# Mutating an antibody Fv against a Hadarchaeum SHSP domain-containing protein

The starting design was an antibody Fv of 225 residues, modelled against the strands and neighbouring loops of an SHSP domain-containing protein from Hadarchaeum.

Starting design: VH: EVQLQQSGPELVKPGASVKVSCKASGYTFTRFSMYWVKQNHGESLEWIAYIFTNSGYTFYNQKFQGKATVTLDKSSSTAFMHLNSLTSEDSAVYYCARQNNGLDFWGQGTLVTVSA VL: QAVVTQESALTTSPGETVTLTCRSSTGIAISDYTVNWVQEKPDHLFSGLIGVFDEREPGVPARFSGSLTGDKAVLTITGAQTEDEAIYFCALEHNMEKVFGGGTKLTVL

Target: MVKLPMVAPEICAHYHSGQRYEIHVKLPMVKKENIELSFSKKGFCIKAPRDDVVFATCYKLELPVDTNRIKTKYYDVEGLLEIIAPLLKPVKTKRIPIE

Predicted starting complex, target first:
Amino acid sequence: MVKLPMVAPEICAHYHSGQRYEIHVKLPMVKKENIELSFSKKGFCIKAPRDDVVFATCYKLELPVDTNRIKTKYYDVEGLLEIIAPLLKPVKTKRIPIE
Amino acid sequence: EVQLQQSGPELVKPGASVKVSCKASGYTFTRFSMYWVKQNHGESLEWIAYIFTNSGYTFYNQKFQGKATVTLDKSSSTAFMHLNSLTSEDSAVYYCARQNNGLDFWGQGTLVTVSA
Amino acid sequence: QAVVTQESALTTSPGETVTLTCRSSTGIAISDYTVNWVQEKPDHLFSGLIGVFDEREPGVPARFSGSLTGDKAVLTITGAQTEDEAIYFCALEHNMEKVFGGGTKLTVL
Repeated sequence: MVKLPMVAPEICAHYHSGQRYEIHVKLPMVKKENIELSFSKKGFCIKAPRDDVVFATCYKLELPVDTNRIKTKYYDVEGLLEIIAPLLKPVKTKRIPIE
Repeated sequence: EVQLQQSGPELVKPGASVKVSCKASGYTFTRFSMYWVKQNHGESLEWIAYIFTNSGYTFYNQKFQGKATVTLDKSSSTAFMHLNSLTSEDSAVYYCARQNNGLDFWGQGTLVTVSA
Repeated sequence: QAVVTQESALTTSPGETVTLTCRSSTGIAISDYTVNWVQEKPDHLFSGLIGVFDEREPGVPARFSGSLTGDKAVLTITGAQTEDEAIYFCALEHNMEKVFGGGTKLTVL
């Protein structure tokens, strides 16, 4: 059995309004049931075998997240994994007056 | 509670085969991959294989290619490791270990003794 | 084959701080590995201590911490206790291949 090459997937992480991360992981032609996603407060690791490669990486987050409220959705046609990871301690903003 | 329960010890002759089982409980089996690990007499550990428990894709340490075969029965939440053509070099304790962020839970070990 | 080197044995006393080290001979920087630490207690009782991003596994006492320093991974036990007498393995994973160190036997007198 030949070991598949390992490829780091493309990851875009967007930080929304001090409340959550929105993370997109590109996993083209990966079946949803083959996605292995592990989260900690400090980041996540993903492994996803496809017929020809294994997508694998660990991605560190700057702000800790609440692992109990992580939500995911996989878009099969696009091969896109969307992850919503709320911050453990949401950051609040204030409007600062100009004098 | 997470548990990995392995099959009991094996005493076998050179050239024989053994099949070690690892039954998972307390979590969703197909959501966590698994390592198989060999512990030699001198306490050293070697990884044998990695298996994605949902897809069944398996990666072997080159040293164990052809020696070990890992299979799954998802309906019983059980992984199996088959060791063939045993020699005295294969005498060891064998473990299954759950891969989460690290190897968080381990089976109790299965002693395999190969003796003429 | 990759070689992962740990101290073979260390001795400490209750209340002392002890550090265990783990380094690879492969030429791959320690930061490019996924580093885990596991504890073996008698008889063959393995449990995870430190996972990815140096996070303690659930239920692991706060006296255990992991870090990466230069070319090595470090496990620190701050205020060692007699029940910490065990063998400690680091495991370095790169490209799904997990290589264990030789293990450090910690004695707490």

Residues are numbered sequentially along each chain, not by an antibody scheme. Heavy-chain F52 in CDR-H2 lay against target E36, K47, P49 and V54, while heavy-chain S33 and Y50 hydrogen-bonded to target E36 and K47, respectively. Light-chain F53 in CDR-L2 covered target K42 to F44 and C58 to K60. In CDR-L3, light-chain E93 formed a salt bridge with target K47, and light-chain E97 with target K3.

All structures were computed, and each change in binding is a model's assessment of the predicted interface, not a measurement.

## 1. Heavy-chain position 101

Mutating heavy-chain N to I at position 101 was predicted to leave binding about unchanged. In CDR-H3, asparagine had only grazed target S38, F39 and S40, and isoleucine likewise just reached F39 and S40. The added hydrophobic surface apparently found little to rest on in this setting, and the starting design was kept.

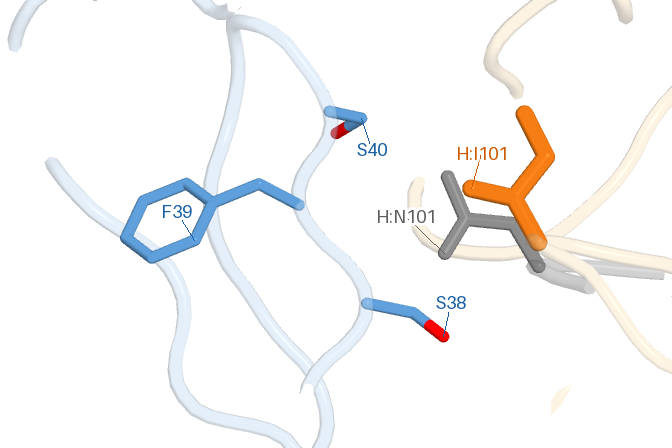
Heavy-chain N to I at position 101 beside target S38, F39 and S40, with the old side chain gray, the new one orange and target residues blue. Here and below, any dashes link polar atoms that lie close in one sampled model; the text follows the consensus of the predictions, so the two can differ.

## 2. Heavy-chain position 57

Heavy-chain Y to K at position 57 gave what was predicted to be a poorer binder than the starting design. Lysine kept this CDR-H2 position's contact with target P49 and added a salt bridge to target D51, but light-chain N95 lost its backbone hydrogen bond to target K3. Pairing charges costs them their hydration, so the bridge may have been a poor exchange for the ring.

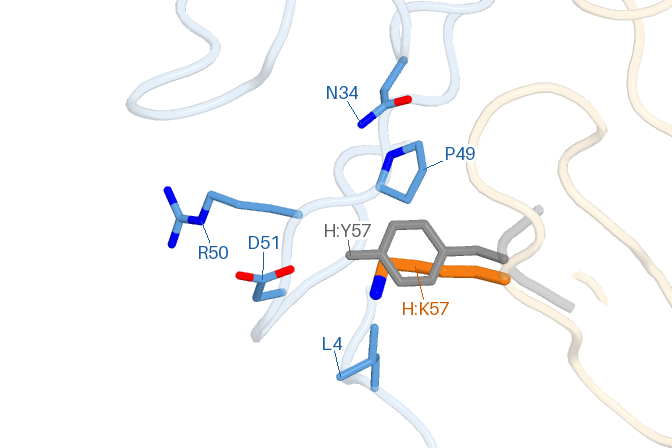
Heavy-chain Y to K at position 57, with target L4, P49 and D51.

## 3. Heavy-chain positions 33 and 54, light-chain position 96

For heavy-chain S to I at position 33 and N to H at position 54, with light-chain M to L at position 96, the binding prediction was about unchanged. Heavy-chain I33 and H54 rested against target E36 and E33, respectively, without the earlier hydrogen bonds. Light-chain L96 met target M6, K47 and V54 as methionine had, and heavy-chain S55 gained a hydrogen bond to target N34. Gains and losses may have cancelled, and the mutations were not kept.

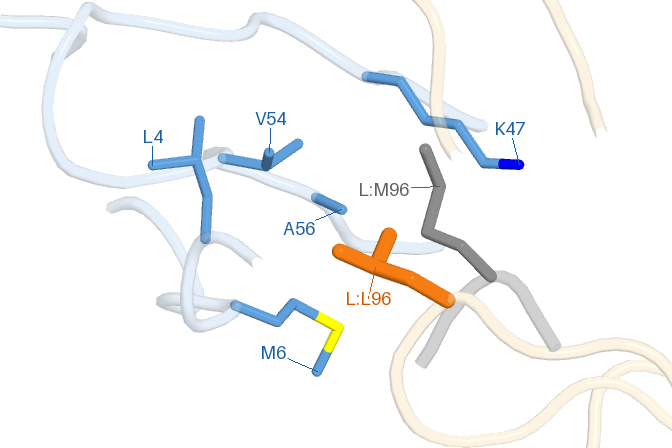
Light-chain M to L at position 96, with target M6, K47 and V54.

## 4. Light-chain position 55

With light-chain E to D at position 55 in place, the Fv was expected to bind better, and it became the best design so far. Aspartate kept the hydrogen bond and packing with target S40 but no longer lay against target K42. A shorter acid has less freedom to lose on binding, which may have made the same hydrogen bond cheaper for CDR-L2.

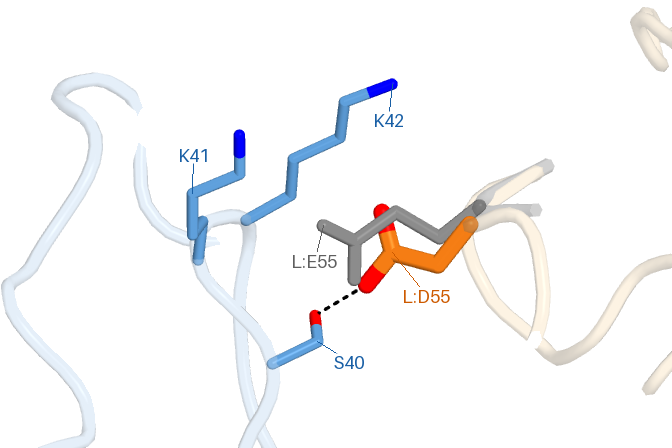
Light-chain E to D at position 55, with target S40, K41 and K42.

## 5. Heavy-chain position 57

With heavy-chain Y to R at position 57, modelled engagement of the target waned. In the best design so far, the tyrosine now lay against target L4 and V54 and hydrogen-bonded to the L4 backbone. Arginine exchanged these for contact with target P49, and heavy-chain F52 also parted from target V54. The flexible cation seemed a poor substitute for a ring on this hydrophobic patch.

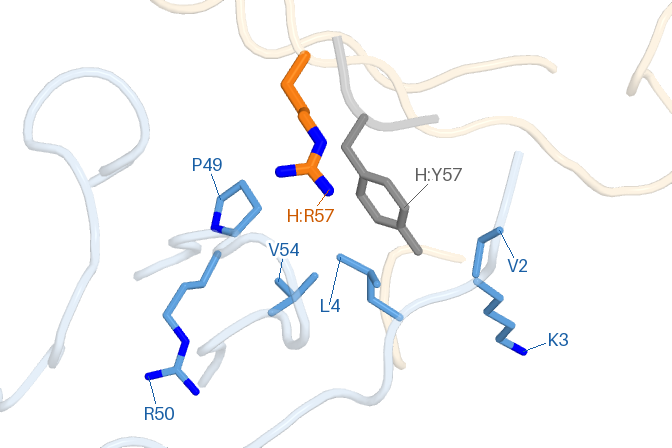
Heavy-chain Y to R at position 57, with target L4, P49 and V54.

## 6. Heavy-chain position 31

Given heavy-chain R to H at position 31, the model expected greatly diminished binding. The CDR-H1 arginine had only brushed target I35 and E36, and histidine made no lasting contact. Hydrogen bonds from heavy-chain N54 to target N34 and heavy-chain Y57 to target L4 also disappeared. The direct contacts did not explain so large a drop, which may have arisen indirectly through CDR-H2.

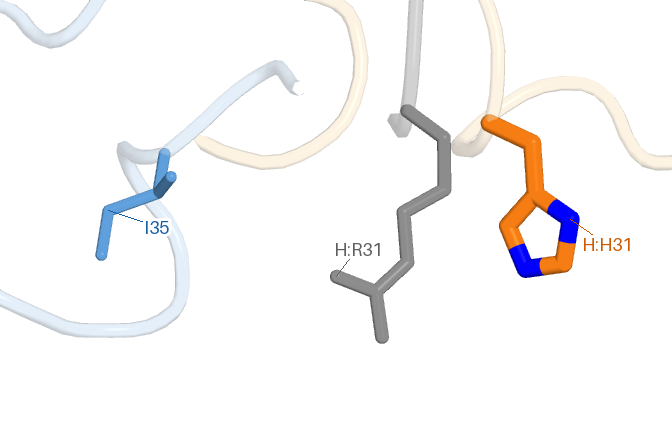
Heavy-chain R to H at position 31, with target I35.

## 7. Light-chain position 54

Light-chain D to G at position 54 strengthened predicted binding and was carried forward. Both residues made only glancing contact with target K42, but their surroundings changed. Light-chain T34 reached target C58, light-chain F53 replaced light-chain V52 against target C45, and light-chain D55 lost its packing on target S40. Glycine permits backbone angles that other residues disfavor and may have let CDR-L2 settle better.

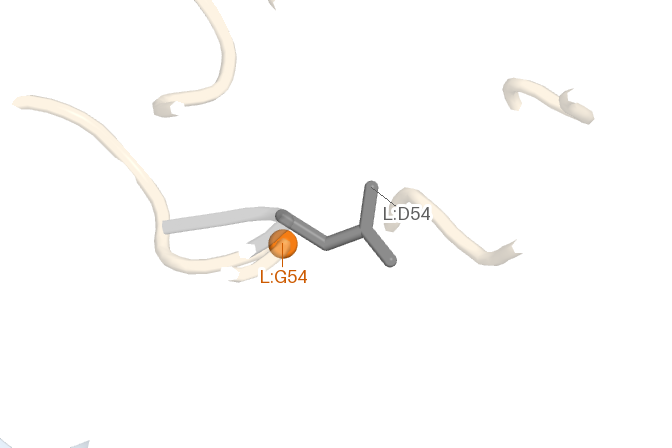
Light-chain D to G at position 54, with no target residue near enough to be drawn.

## 8. Heavy-chain positions 33 and 59, light-chain position 53

Heavy-chain S to R at position 33 and F to G at position 59, with light-chain F to Y at position 53, gave a far poorer predicted binder than the best design so far. The mutant could not be placed reliably on the target. Previously, heavy-chain S33 had hydrogen-bonded to target E36, heavy-chain F59 had covered target K3 and M6, and light-chain F53 had occupied the patch around target F44. Crowding by arginine or lost packing at glycine were plausible causes, but neither was isolated.

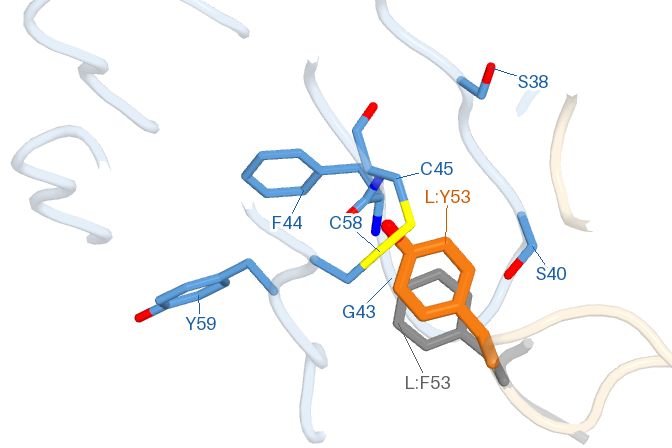
Light-chain F to Y at position 53, laid onto the earlier design's pose, with target F44, C45, C58 and Y59.

## 9. Heavy-chain position 57

For heavy-chain Y to K at position 57, now alongside light-chain G54 and D55, the prediction was weaker binding than the best design so far. Lysine touched target L4 and P49 and again paired with target D51, but lacked tyrosine's hydrogen bond to the L4 backbone and its contact with target V54. As with the earlier lysine and arginine, positive charge apparently could not replace the ring's fit.

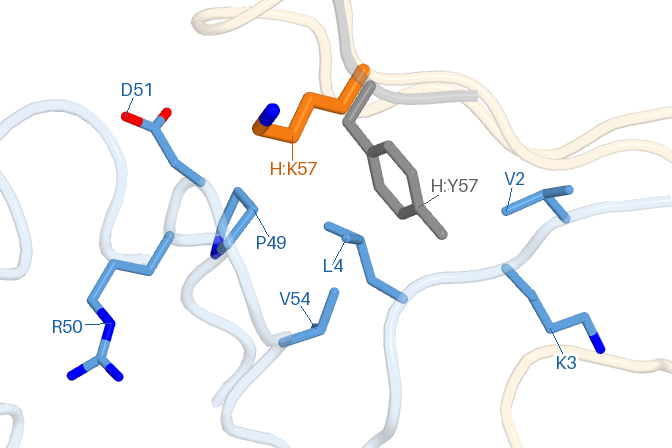
Heavy-chain Y to K at position 57, with target L4, P49, D51 and V54.

## 10. Heavy-chain positions 33, 59 and 101

With heavy-chain S to G at position 33, F to I at position 59 and N to I at position 101 in place, the Fv was expected to bind better, and all three were carried forward. Heavy-chain G33 kept the backbone hydrogen bond to target E36 while giving up serine's side-chain bond, and heavy-chain I59 preserved contact with target K3 and M6. Heavy-chain I101 now nestled against target S38, F39, F44 and C45, where asparagine had only skimmed the surface. Heavy-chain Y50 switched its hydrogen bond from target K47 to E36.

Burying isoleucine against this largely nonpolar patch was a plausible source of the gain. However, that mutation alone had made no clear difference in the starting design, so the credit belonged to the combination in this background.

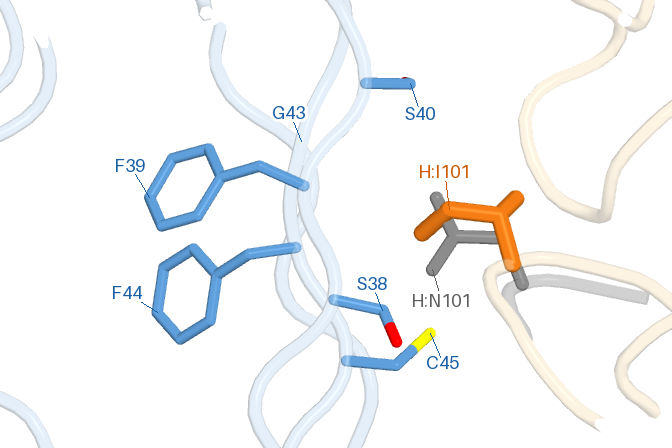
Heavy-chain N to I at position 101, with target S38, F39, F44 and C45.

## 11. Light-chain position 53

With light-chain F to Y at position 53, modelled engagement persisted about unchanged. Tyrosine added hydrogen bonds to the backbone of target Y59 and K60 but gave up phenylalanine's contacts with target F44 and C45. The polar gain seemed to offset the nonpolar loss, and phenylalanine was retained.

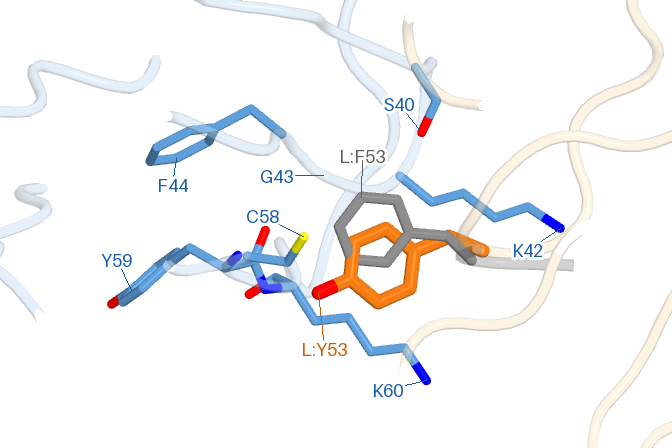
Light-chain F to Y at position 53, with target F44, Y59 and K60.

## 12. Light-chain position 53

Given light-chain F to W at position 53, the model expected essentially unaltered binding. Tryptophan covered the same patch except for target C45, and its backbone hydrogen-bonded to target K42. The site appeared to accept a larger aromatic group without rewarding it, so the mutation was not kept.

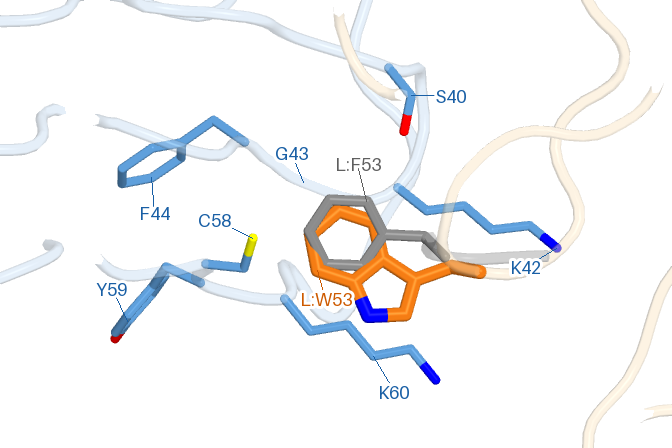
Light-chain F to W at position 53, with target K42, F44, C58 and Y59.

## 13. Heavy-chain position 50

Heavy-chain Y to L at position 50 greatly weakened predicted binding. Leucine could not make tyrosine's hydrogen bond to target E36 and scarcely reached target K47. Elsewhere in CDR-H2, heavy-chain F52 left target V54, and heavy-chain N54 and Y57 lost their hydrogen bonds to target N34 and L4. Tyrosine may therefore have supported the loop as well as supplying a hydroxyl.

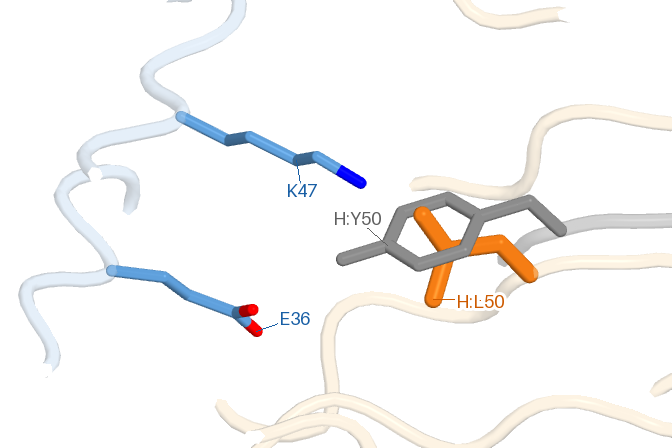
Heavy-chain Y to L at position 50, with target E36 and K47.

## 14. Light-chain position 53

Light-chain F to K at position 53 gave a far poorer predicted binder than the best design so far. Of the broad patch under the ring, lysine touched only target K42 and K60. The pose shifted, heavy-chain N100 lost its hydrogen bond to target S38, and heavy-chain I101 left target F39 and C45. Since tyrosine and tryptophan were tolerated, the likely causes were the missing aromatic face and a positive charge placed between target lysines.

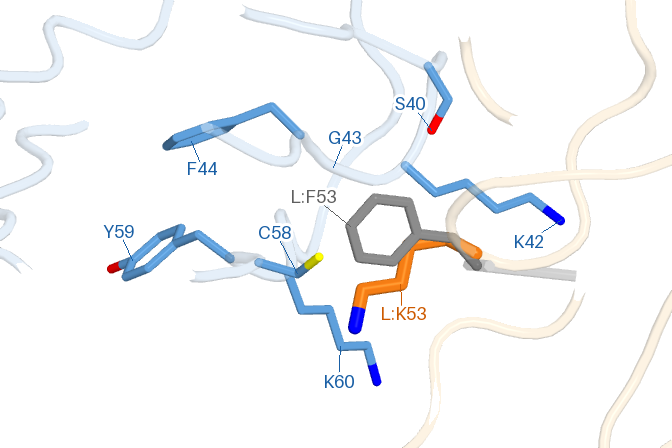
Light-chain F to K at position 53, with target K42, F44 and K60.

## 15. Heavy-chain positions 50 and 52, light-chain position 93

For heavy-chain Y to F at position 50 and F to L at position 52, with light-chain E to R at position 93, the prediction was much weaker binding. No dependable placement emerged, so the new contacts were unknown. The mutations removed the hydroxyl that bonded to target E36, replaced the ring lying on target K47, P49 and V54, and reversed the charge paired with K47. Any of these could have contributed.

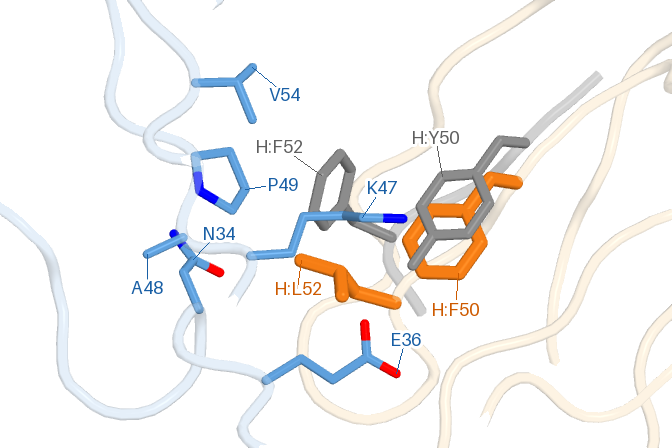
Heavy-chain F to L at position 52 and Y to F at position 50, with target E36, K47, P49 and V54.

## 16. Heavy-chain position 55

With heavy-chain S to E at position 55 in place, the Fv was expected to bind about as well as before. Serine had lightly touched target N34 and P49, whereas glutamate formed a salt bridge with target K31 and a hydrogen bond with target N34. These bonds may only have repaid the cost of dehydrating the carboxylate, and serine was retained.

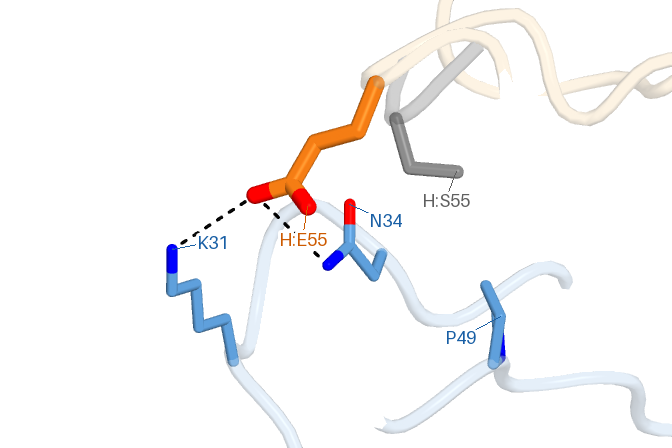
Heavy-chain S to E at position 55, with target K31, N34 and P49.

## 17. Heavy-chain positions 50 and 55, light-chain position 55

With heavy-chain Y to F at position 50 and S to R at position 55, plus light-chain D to F at position 55, modelled engagement waned sharply. The binding orientation became uncertain. The phenylalanines could not reproduce the side-chain hydrogen bonds to target E36 and S40, and arginine might have been repelled by target K31, but the individual effects could not be separated.

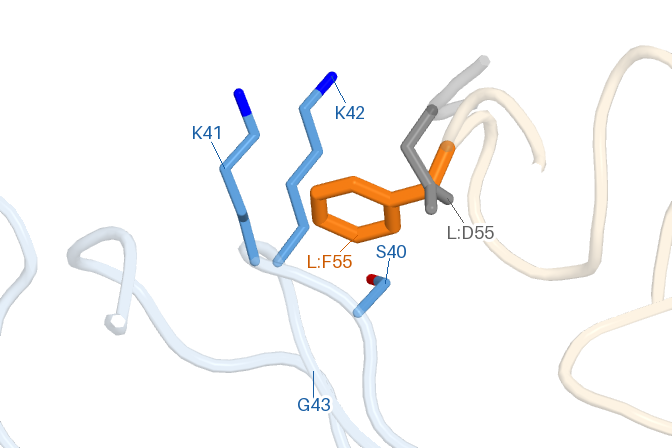
Light-chain D to F at position 55, laid onto the earlier design's pose, with target S40, K41, K42 and G43.

## 18. Heavy-chain position 50

Given heavy-chain Y to P at position 50, the model expected greatly diminished binding. The hydrogen bond to target E36 was lost, and proline held no stable contact with the target. Proline can distort a backbone, but leucine had also fared badly here, so losing tyrosine's ring and hydroxyl was the simpler explanation.

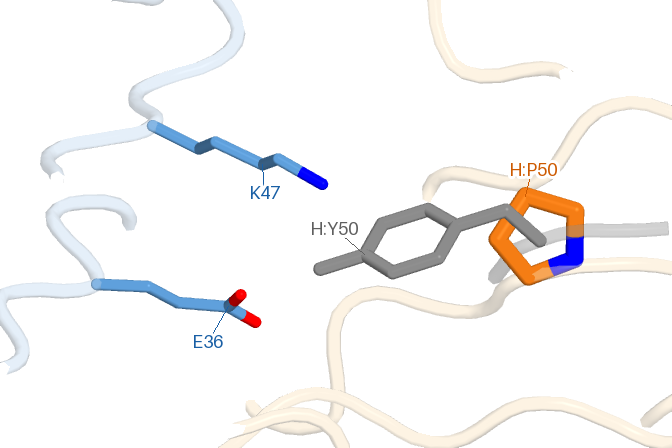
Heavy-chain Y to P at position 50, with target E36 and K47.

## The final design and what the target favors

The best design overall was mutant 10, predicted to bind far better than the starting design, with a confidently modelled interface. It carried light-chain D to G at position 54 and E to D at position 55, together with heavy-chain S to G at position 33, F to I at position 59 and N to I at position 101.

Final design: VH: EVQLQQSGPELVKPGASVKVSCKASGYTFTRFGMYWVKQNHGESLEWIAYIFTNSGYTIYNQKFQGKATVTLDKSSSTAFMHLNSLTSEDSAVYYCARQNIGLDFWGQGTLVTVSA VL: QAVVTQESALTTSPGETVTLTCRSSTGIAISDYTVNWVQEKPDHLFSGLIGVFGDREPGVPARFSGSLTGDKAVLTITGAQTEDEAIYFCALEHNMEKVFGGGTKLTVL

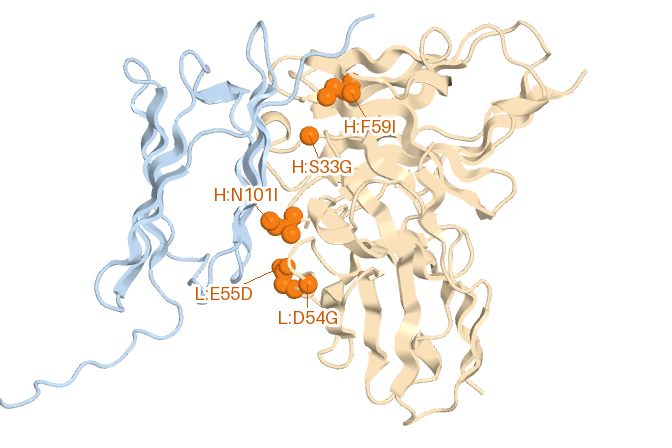
The final complex, with the target pale blue, the binder pale orange and side chains that differ from the start as orange spheres.

The predictions favored nonpolar cover for the target surface around F39, F44, C45 and C58. This meant an aromatic ring at light-chain position 53, where F, Y and W were comparable, and isoleucine at heavy-chain position 101 in combination with heavy-chain G33 and I59. Beside the ring, they preferred light-chain G54 and the short acid D55, which hydrogen-bonded to target S40.

Around target E36, K47 and L4, they favored tyrosines at heavy-chain positions 50 and 57. Heavy-chain F52 and the salt bridges from light-chain E93 and E97 to target K47 and K3 also carried the final interface, although none was tested alone.

The predictions argued against lysine at light-chain position 53, lysine or arginine at heavy-chain position 57, and leucine or proline at heavy-chain position 50. They also strongly preferred heavy-chain R31 to histidine, despite its slight contact. New salt bridges to target D51 or K31 brought no predicted gain, and trading an aromatic ring for a positive charge was consistently disfavored.